# Side-chain substitutions in a minibinder against a RelE/ParE family toxin

The site on this type II toxin-antitoxin system RelE/ParE family toxin, from Bacteroidota, poses a mixed chemical problem. A binder must cover hydrophobic side chains set among mostly basic residues, while also satisfying the backbone hydrogen bonds of an exposed strand.

Target sequence: MNVYFSATAIRALDKIYLWYKLQRLTKIGKNKRAAIIKKSKLLKDNPYIGQMEEQLEHLNQDHRYLVEGEHKIIYRIENQNVIITDVFDTRQDPEKMKP

Starting minibinder: DKELAKFKAYTLRLAPLLFGDNTKKNKKELEKGLKEYKKESKKFGKEYRRIQKKIYKIAEKLIDGDGDDDEFEDLKFELLKAIANNLDVEVKID

A model of the two together, with the target as the first chain:
Amino acid sequence: MNVYFSATAIRALDKIYLWYKLQRLTKIGKNKRAAIIKKSKLLKDNPYIGQMEEQLEHLNQDHRYLVEGEHKIIYRIENQNVIITDVFDTRQDPEKMKP
Amino acid sequence: DKELAKFKAYTLRLAPLLFGDNTKKNKKELEKGLKEYKKESKKFGKEYRRIQKKIYKIAEKLIDGDGDDDEFEDLKFELLKAIANNLDVEVKID
């Protein structure tokens, strides 16, 4: 299955990197971004391994997540494609999660 | 709109190079894609010029760069970000 990042998910990845860069921890920020991208690639061959995302269950679009560090990689499956919709910091308000 | 869809398609030809495992091999393919993108993107209206120029500048830095792996990965992500955010498109990871 092909795996895509939404524009929202790309912005979330960038925010993670920038937060560490501003604290002069650029290498840590790059490593965290790379780890999330690497974890996301597991969905190419294993699109259903993620747990159901209860916060988005009401949308009835089969939203699932993987965990990498402090973040949930939020995705859904549409037309035999994986769409990563958000990279959600679990320390935030769950209502901020993007579908 | 048919014109917007074509512009997005030409721009997305650069996206597969962003997450490739072989940076030198992807650099040559990016060079090919950028040449074609420059040639074909001139056919679109001037409202797309700002987005085109932003993408060109980042892609040219990737092609011309002599930087280390970290700098190259940074520029690849900047190119991905420019495509996804300015066109509001989903981008494939490889």

In the 94-residue starting design, the fourth helix lay against the target's helical residues, including I10, L13 and R33, and the C-terminal tail ran alongside the target's V3 and F5. Each round modified the current lead and was compared with it. All structures and outcomes here were computed, not measured.

## Round 1: A84P/D88H

The binder's A84, in the fourth helix, rested against the target's A7 and I10, while D88, in the following loop, only grazed A7. Carrying A84P/D88H, the binder was predicted to be far weaker than the current lead. No reliable binding mode emerged. Proline may have distorted the helix, although the histidine's effect could not be separated.

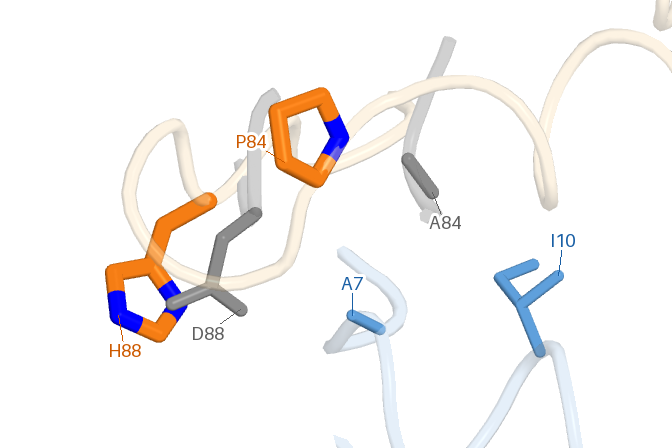
A84P/D88H near the target's A7 and I10, with old side chains in gray, new ones in orange and target residues in blue. Throughout, dashed lines are the polar contacts of just the one model drawn; the description keeps to bonds found in a majority of the models.

## Round 2: L80M/D94N

The helical L80 touched the target's I10, and the terminal D94 brushed its K41 and K44. Under L80M/D94N, predicted affinity went up, and this design became the current lead. M80 still met I10, while N94 hydrogen-bonded to the target backbone at M1 and V3 and lay against N2, V3 and K44. Unlike a carboxylate, an amide can donate hydrogen bonds, which may have secured the tail, but neither substitution was tested alone.

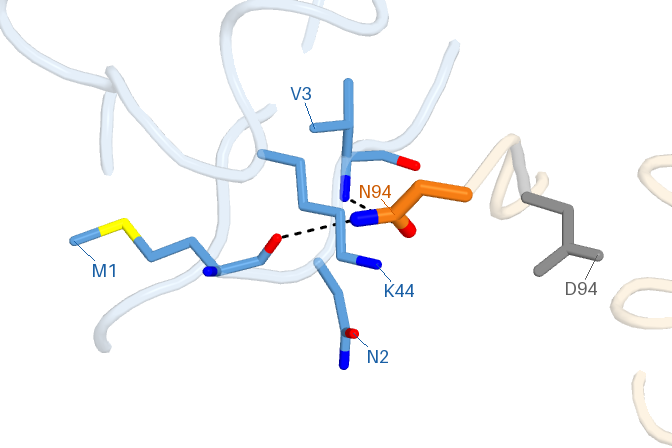
D94N with the target's M1, N2, V3 and K44.

## Round 3: F77M

F77, on the fourth helix, covered the target's I10, L13, D14 and R33. The predicted verdict on F77M was greatly reduced binding. Methionine reached only L13 and R33, and the binder's N94 lost its hold on the target's M1 and N2. A flexible chain probably could not fill this patch as the flat ring had.

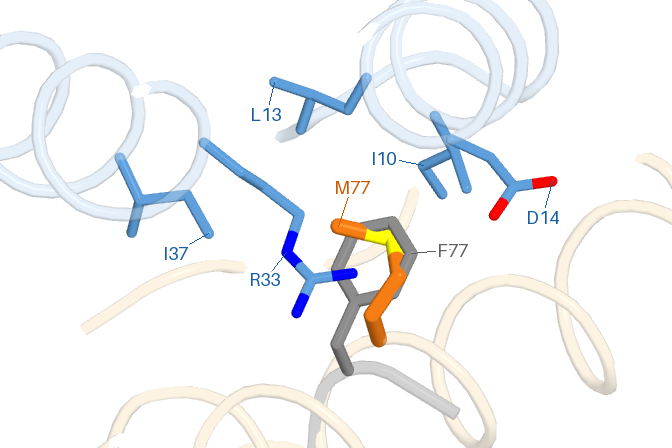
F77M among the target's I10, L13, D14, R33 and I37.

## Round 4: F77W/D88M

Here the ring spanning the target's I10, L13, D14 and R33 was enlarged, and D88, at the fringe of the target's A7, became methionine. Carrying F77W/D88M, the binder was expected to be much weaker. The complex could not be modelled with confidence. The indole may have been too bulky, though D88M could have contributed.

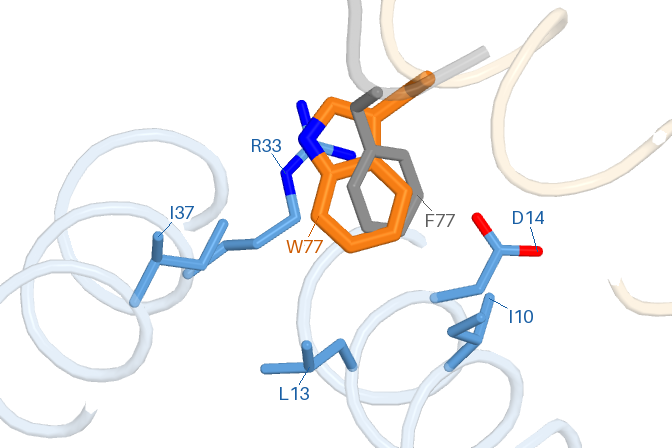
F77W among the target's I10, L13, D14, R33 and I37.

## Round 5: D70R/D74R

On the fourth helix, D70 had no consistent partner, whereas D74 formed salt bridges with the target's K30 and R33. Under D70R/D74R, computed affinity fell steeply. No dependable pose was found, plausibly because the arginines brought positive charge to an already basic surface.

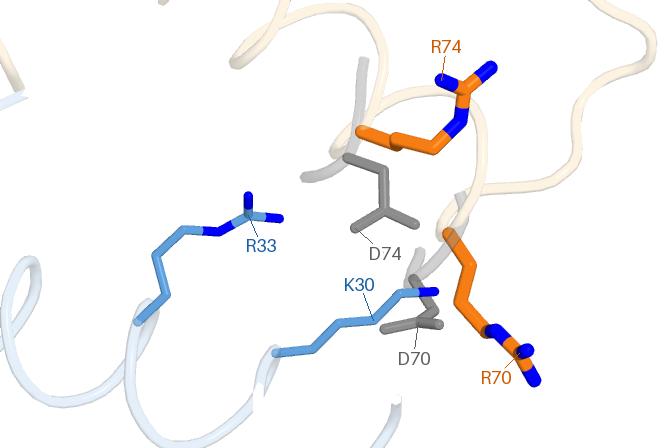
D70R/D74R beside the target's K30 and R33.

## Round 6: D70E/D88M

Neither old residue was closely engaged: D70 lacked a lasting contact, and D88 merely skimmed the target's A7. The modelled verdict on D70E/D88M was reduced binding. E70 gained salt bridges to the target's K27 and K30, but M88 found no partner and the binder's N94 lost its backbone hydrogen bonds. Exposed salt bridges often contribute little, and these may not have offset the looser tail or the lost charge at 88.

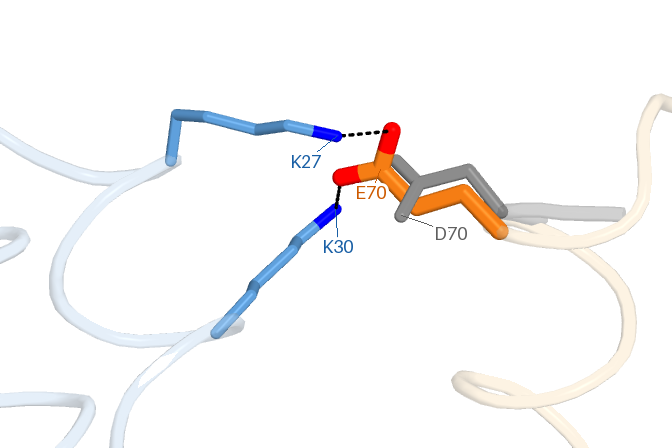
D70E with the target's K27 and K30.

## Round 7: E90D

E90, in the tail, lay against the target's Y4, S6 and I83. Carrying E90D, the binder was predicted to be stronger, and it became the current lead. Aspartate retained only the Y4 contact, so the contacts did not explain the gain. A shorter acid may have kept a useful charge with less flexibility to restrain.

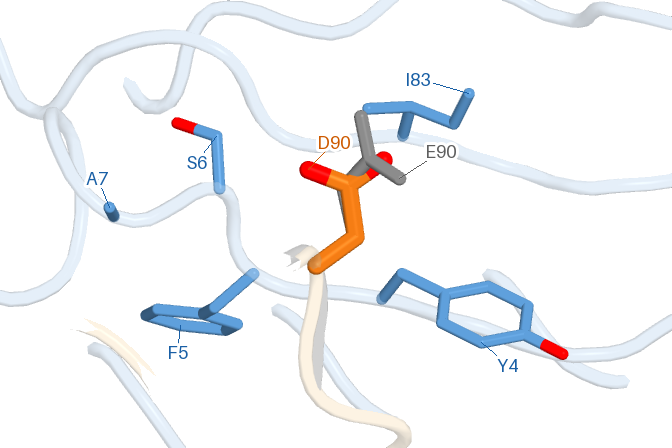
E90D beside the target's Y4, F5, S6, A7 and I83.

## Round 8: D74R/N94L

D74 paired with the target's K30 and R33, and N94 bonded to its backbone at M1 and V3. Under D74R/N94L, expected affinity dropped sharply. The model gave no trustworthy placement. Charge repulsion and leucine's lack of side-chain hydrogen bonding were both plausible causes.

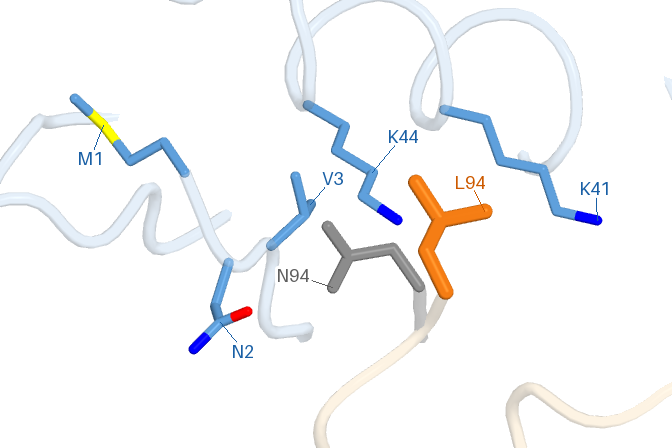
N94L near the target's M1, N2, V3, K41 and K44.

## Round 9: N85Q/I93Q

The helical N85 hydrogen-bonded to the target's R11; I93, in the tail, paired with the target's V3 backbone and nestled against V3 and F5. The computed verdict on N85Q/I93Q was severely reduced binding. Neither glutamine held a contact, and the binder shifted, bringing its L12, P16 and F19 onto the target's N-terminal residues. Losing a hydrophobic anchor at 93 probably released the tail, though N85Q may have shared responsibility.

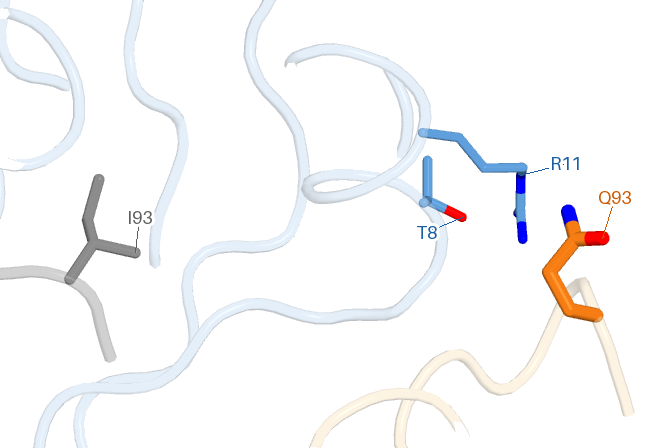
I93Q, with the old binder superimposed on the new pose and the target's T8 and R11 drawn.

## Round 10: D74I/V91I

D74 bridged the target's K30 and R33, while V91, in the tail, bonded backbone to backbone with the target's F5 and touched I10. Carrying D74I/V91I, the binder was predicted to be considerably weaker. I74 made no persistent contact, and I91 kept the F5 bond but left I10. The missing salt bridges were a likely cause, although the pair could not establish this.

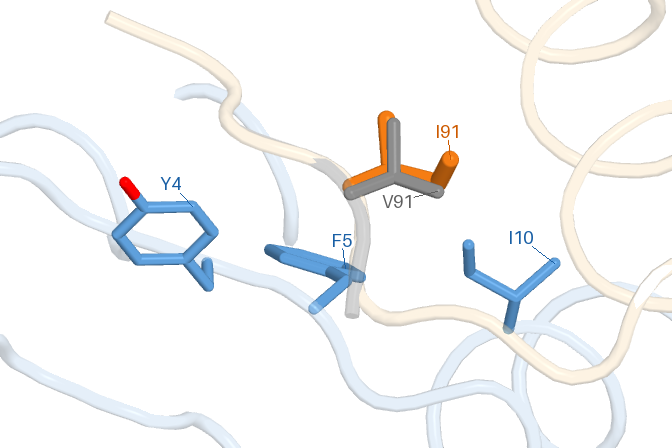
V91I with the target's Y4, F5 and I10.

## Round 11: D70E/F77L

In the current lead, D70 formed a salt bridge with the target's K27, and F77 covered its I10, L13, D14 and R33. Under D70E/F77L, modelled affinity went far down. E70 scarcely reached K30, and L77 met R33 and the target's I37, leaving the rest of the patch. As with methionine, lost coverage at 77 may have mattered, but D70E confounded the comparison.

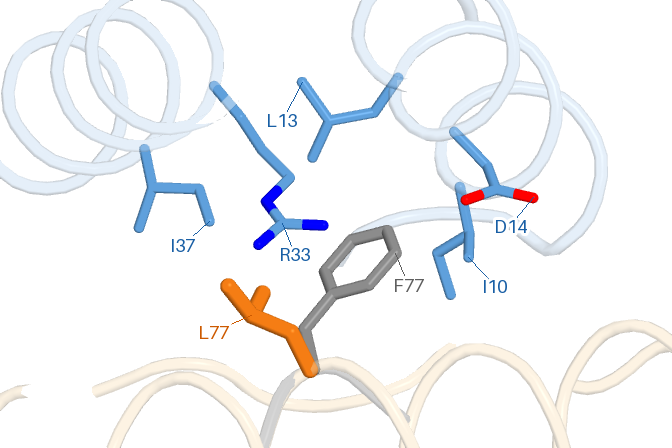
F77L among the target's I10, L13, D14, R33 and I37.

## Round 12: D90L

The tail's D90 touched only the target's Y4. The predicted verdict on D90L was greatly reduced binding. Leucine added contacts with the target's S6 and I83, much as glutamate had, so broader packing was apparently no advantage. The lost negative charge may have mattered, though D90 had formed no salt bridge.

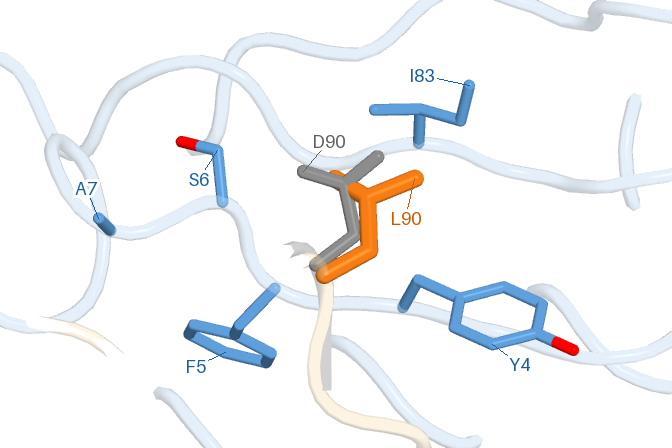
D90L beside the target's Y4, F5, S6, A7 and I83.

## Round 13: D74N/K81D

Both helical residues made salt bridges, D74 with the target's K30 and R33, and K81 with its D14. Carrying D74N/K81D, the binder was expected to be far weaker. N74 only grazed the target's Y17 and R33, D81 sat near the like charge of D14, and the binder's N94 lost its bonds to the target's M1 and V3. Charge complementarity had presumably failed at both positions.

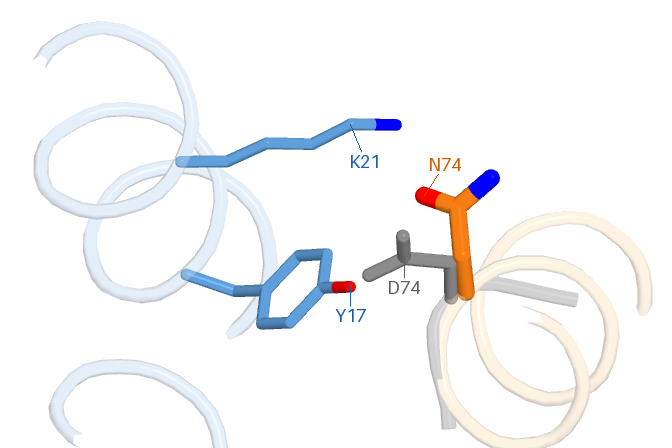
D74N, with the old binder superimposed on the new pose and the target's Y17 and K21 drawn.

## Round 14: D90T

This time D90, resting on the target's Y4, was exchanged for a small polar residue. Under D90T, predicted affinity fell heavily. Threonine touched the target's Y4 and S6, while the binder's N94 again lost its backbone bonds. Together with the glutamate and leucine results, this suggested that the position favored both shortness and negative charge.

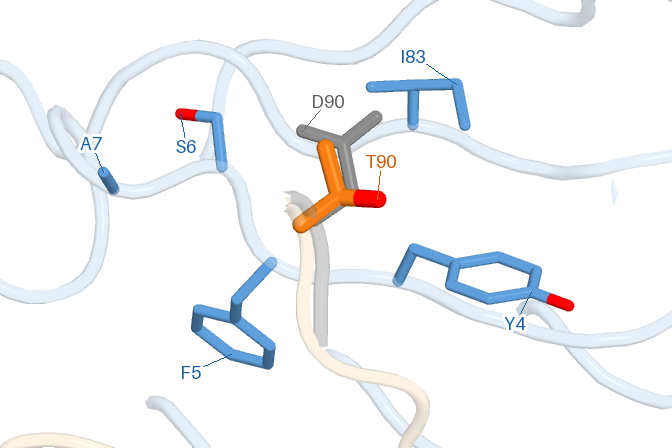
D90T beside the target's Y4, F5, S6, A7 and I83.

## Round 15: F77I/I93F

F77 covered the target's patch around L13, and I93 sat against its V3 and F5. The modelled verdict on F77I/I93F was drastically reduced binding. No credible pose remained. Isoleucine may have underfilled the first site, or phenylalanine crowded the second.

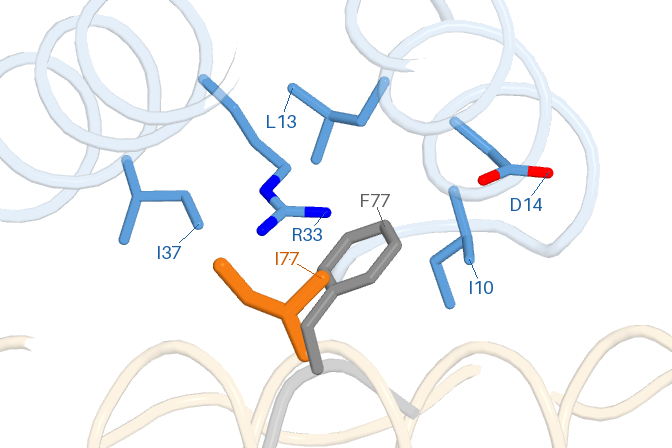
F77I among the target's I10, L13, D14, R33 and I37.

## Round 16: M80F

M80 leaned from the fourth helix onto the target's I10. Carrying M80F, the binder was predicted to be much weaker. The complex no longer had a well-defined arrangement. Since leucine and methionine had both been accommodated, the rigid ring was probably too large for the space.

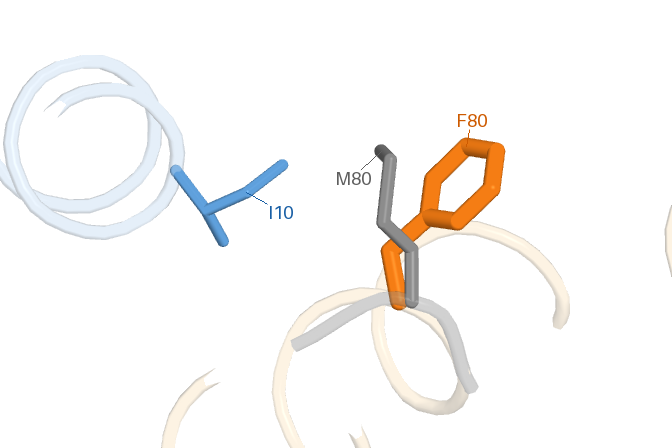
M80F next to the target's I10.

## Round 17: V91I/K92P

In the tail, V91 paired with the target's F5 and touched I10, while K92 hydrogen-bonded to the target's N2 and lay against N2 and Y4. Under V91I/K92P, computed affinity went up, and both substitutions were kept. I91 preserved the F5 bond without touching I10, P92 rested on Y4, and the binder's I93 gained contact with the target's K41. Proline may have stiffened the tail while removing a positive charge, but neither substitution was isolated. The result also pointed toward D74I as the liability in round 10.

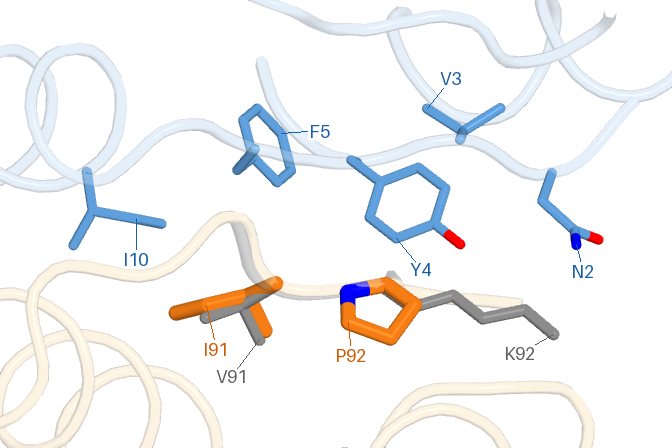
V91I/K92P along the target's N2, V3, Y4, F5 and I10.

## What the target wants from a binder

The best design combined L80M, E90D, V91I, K92P and D94N. Its interface was modelled with confidence, and its predicted binding was far better than that of the starting design.

Final sequence: DKELAKFKAYTLRLAPLLFGDNTKKNKKELEKGLKEYKKESKKFGKEYRRIQKKIYKIAEKLIDGDGDDDEFEDLKFELMKAIANNLDVDIPIN

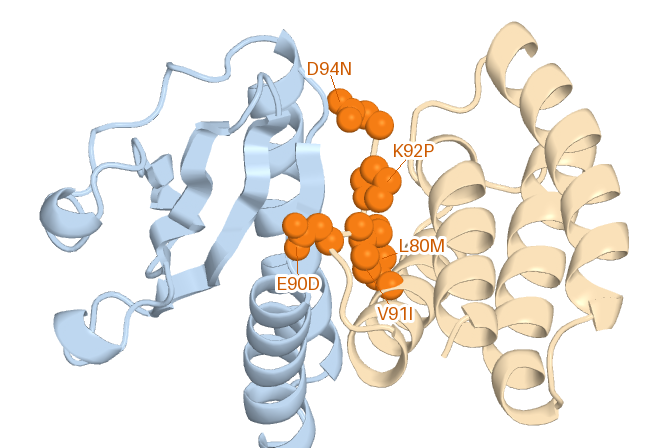
The final complex, with the target in pale blue, the binder in pale orange and side chains differing from the start as orange spheres.

On the binder's fourth helix, the predictions favored phenylalanine at 77, over the target's I10, L13, D14 and R33, and a non-aromatic hydrophobic residue such as methionine at 80, against I10. Around these they favored aspartate at 74 for the target's K30 and R33, lysine at 81 for its D14, and a small alanine at 84. The binder's D88 was also retained, and ended in a salt bridge with the target's R11.

In the tail, the predictions favored backbone pairing from aliphatic residues at 91 and 93 to the target's F5 and V3, aspartate at 90 and proline at 92 against its Y4, and an amide at 94 to bond with its N-terminal backbone.

The clearest things to avoid, each tested alone, were methionine at 77, phenylalanine at 80, and leucine or threonine at 90. Paired substitutions also argued, less directly, against other replacements at 77, loss of the acid at 74, an acid at 81, proline at 84, and a polar or aromatic residue at 93. Additional contacts did not by themselves improve predicted binding.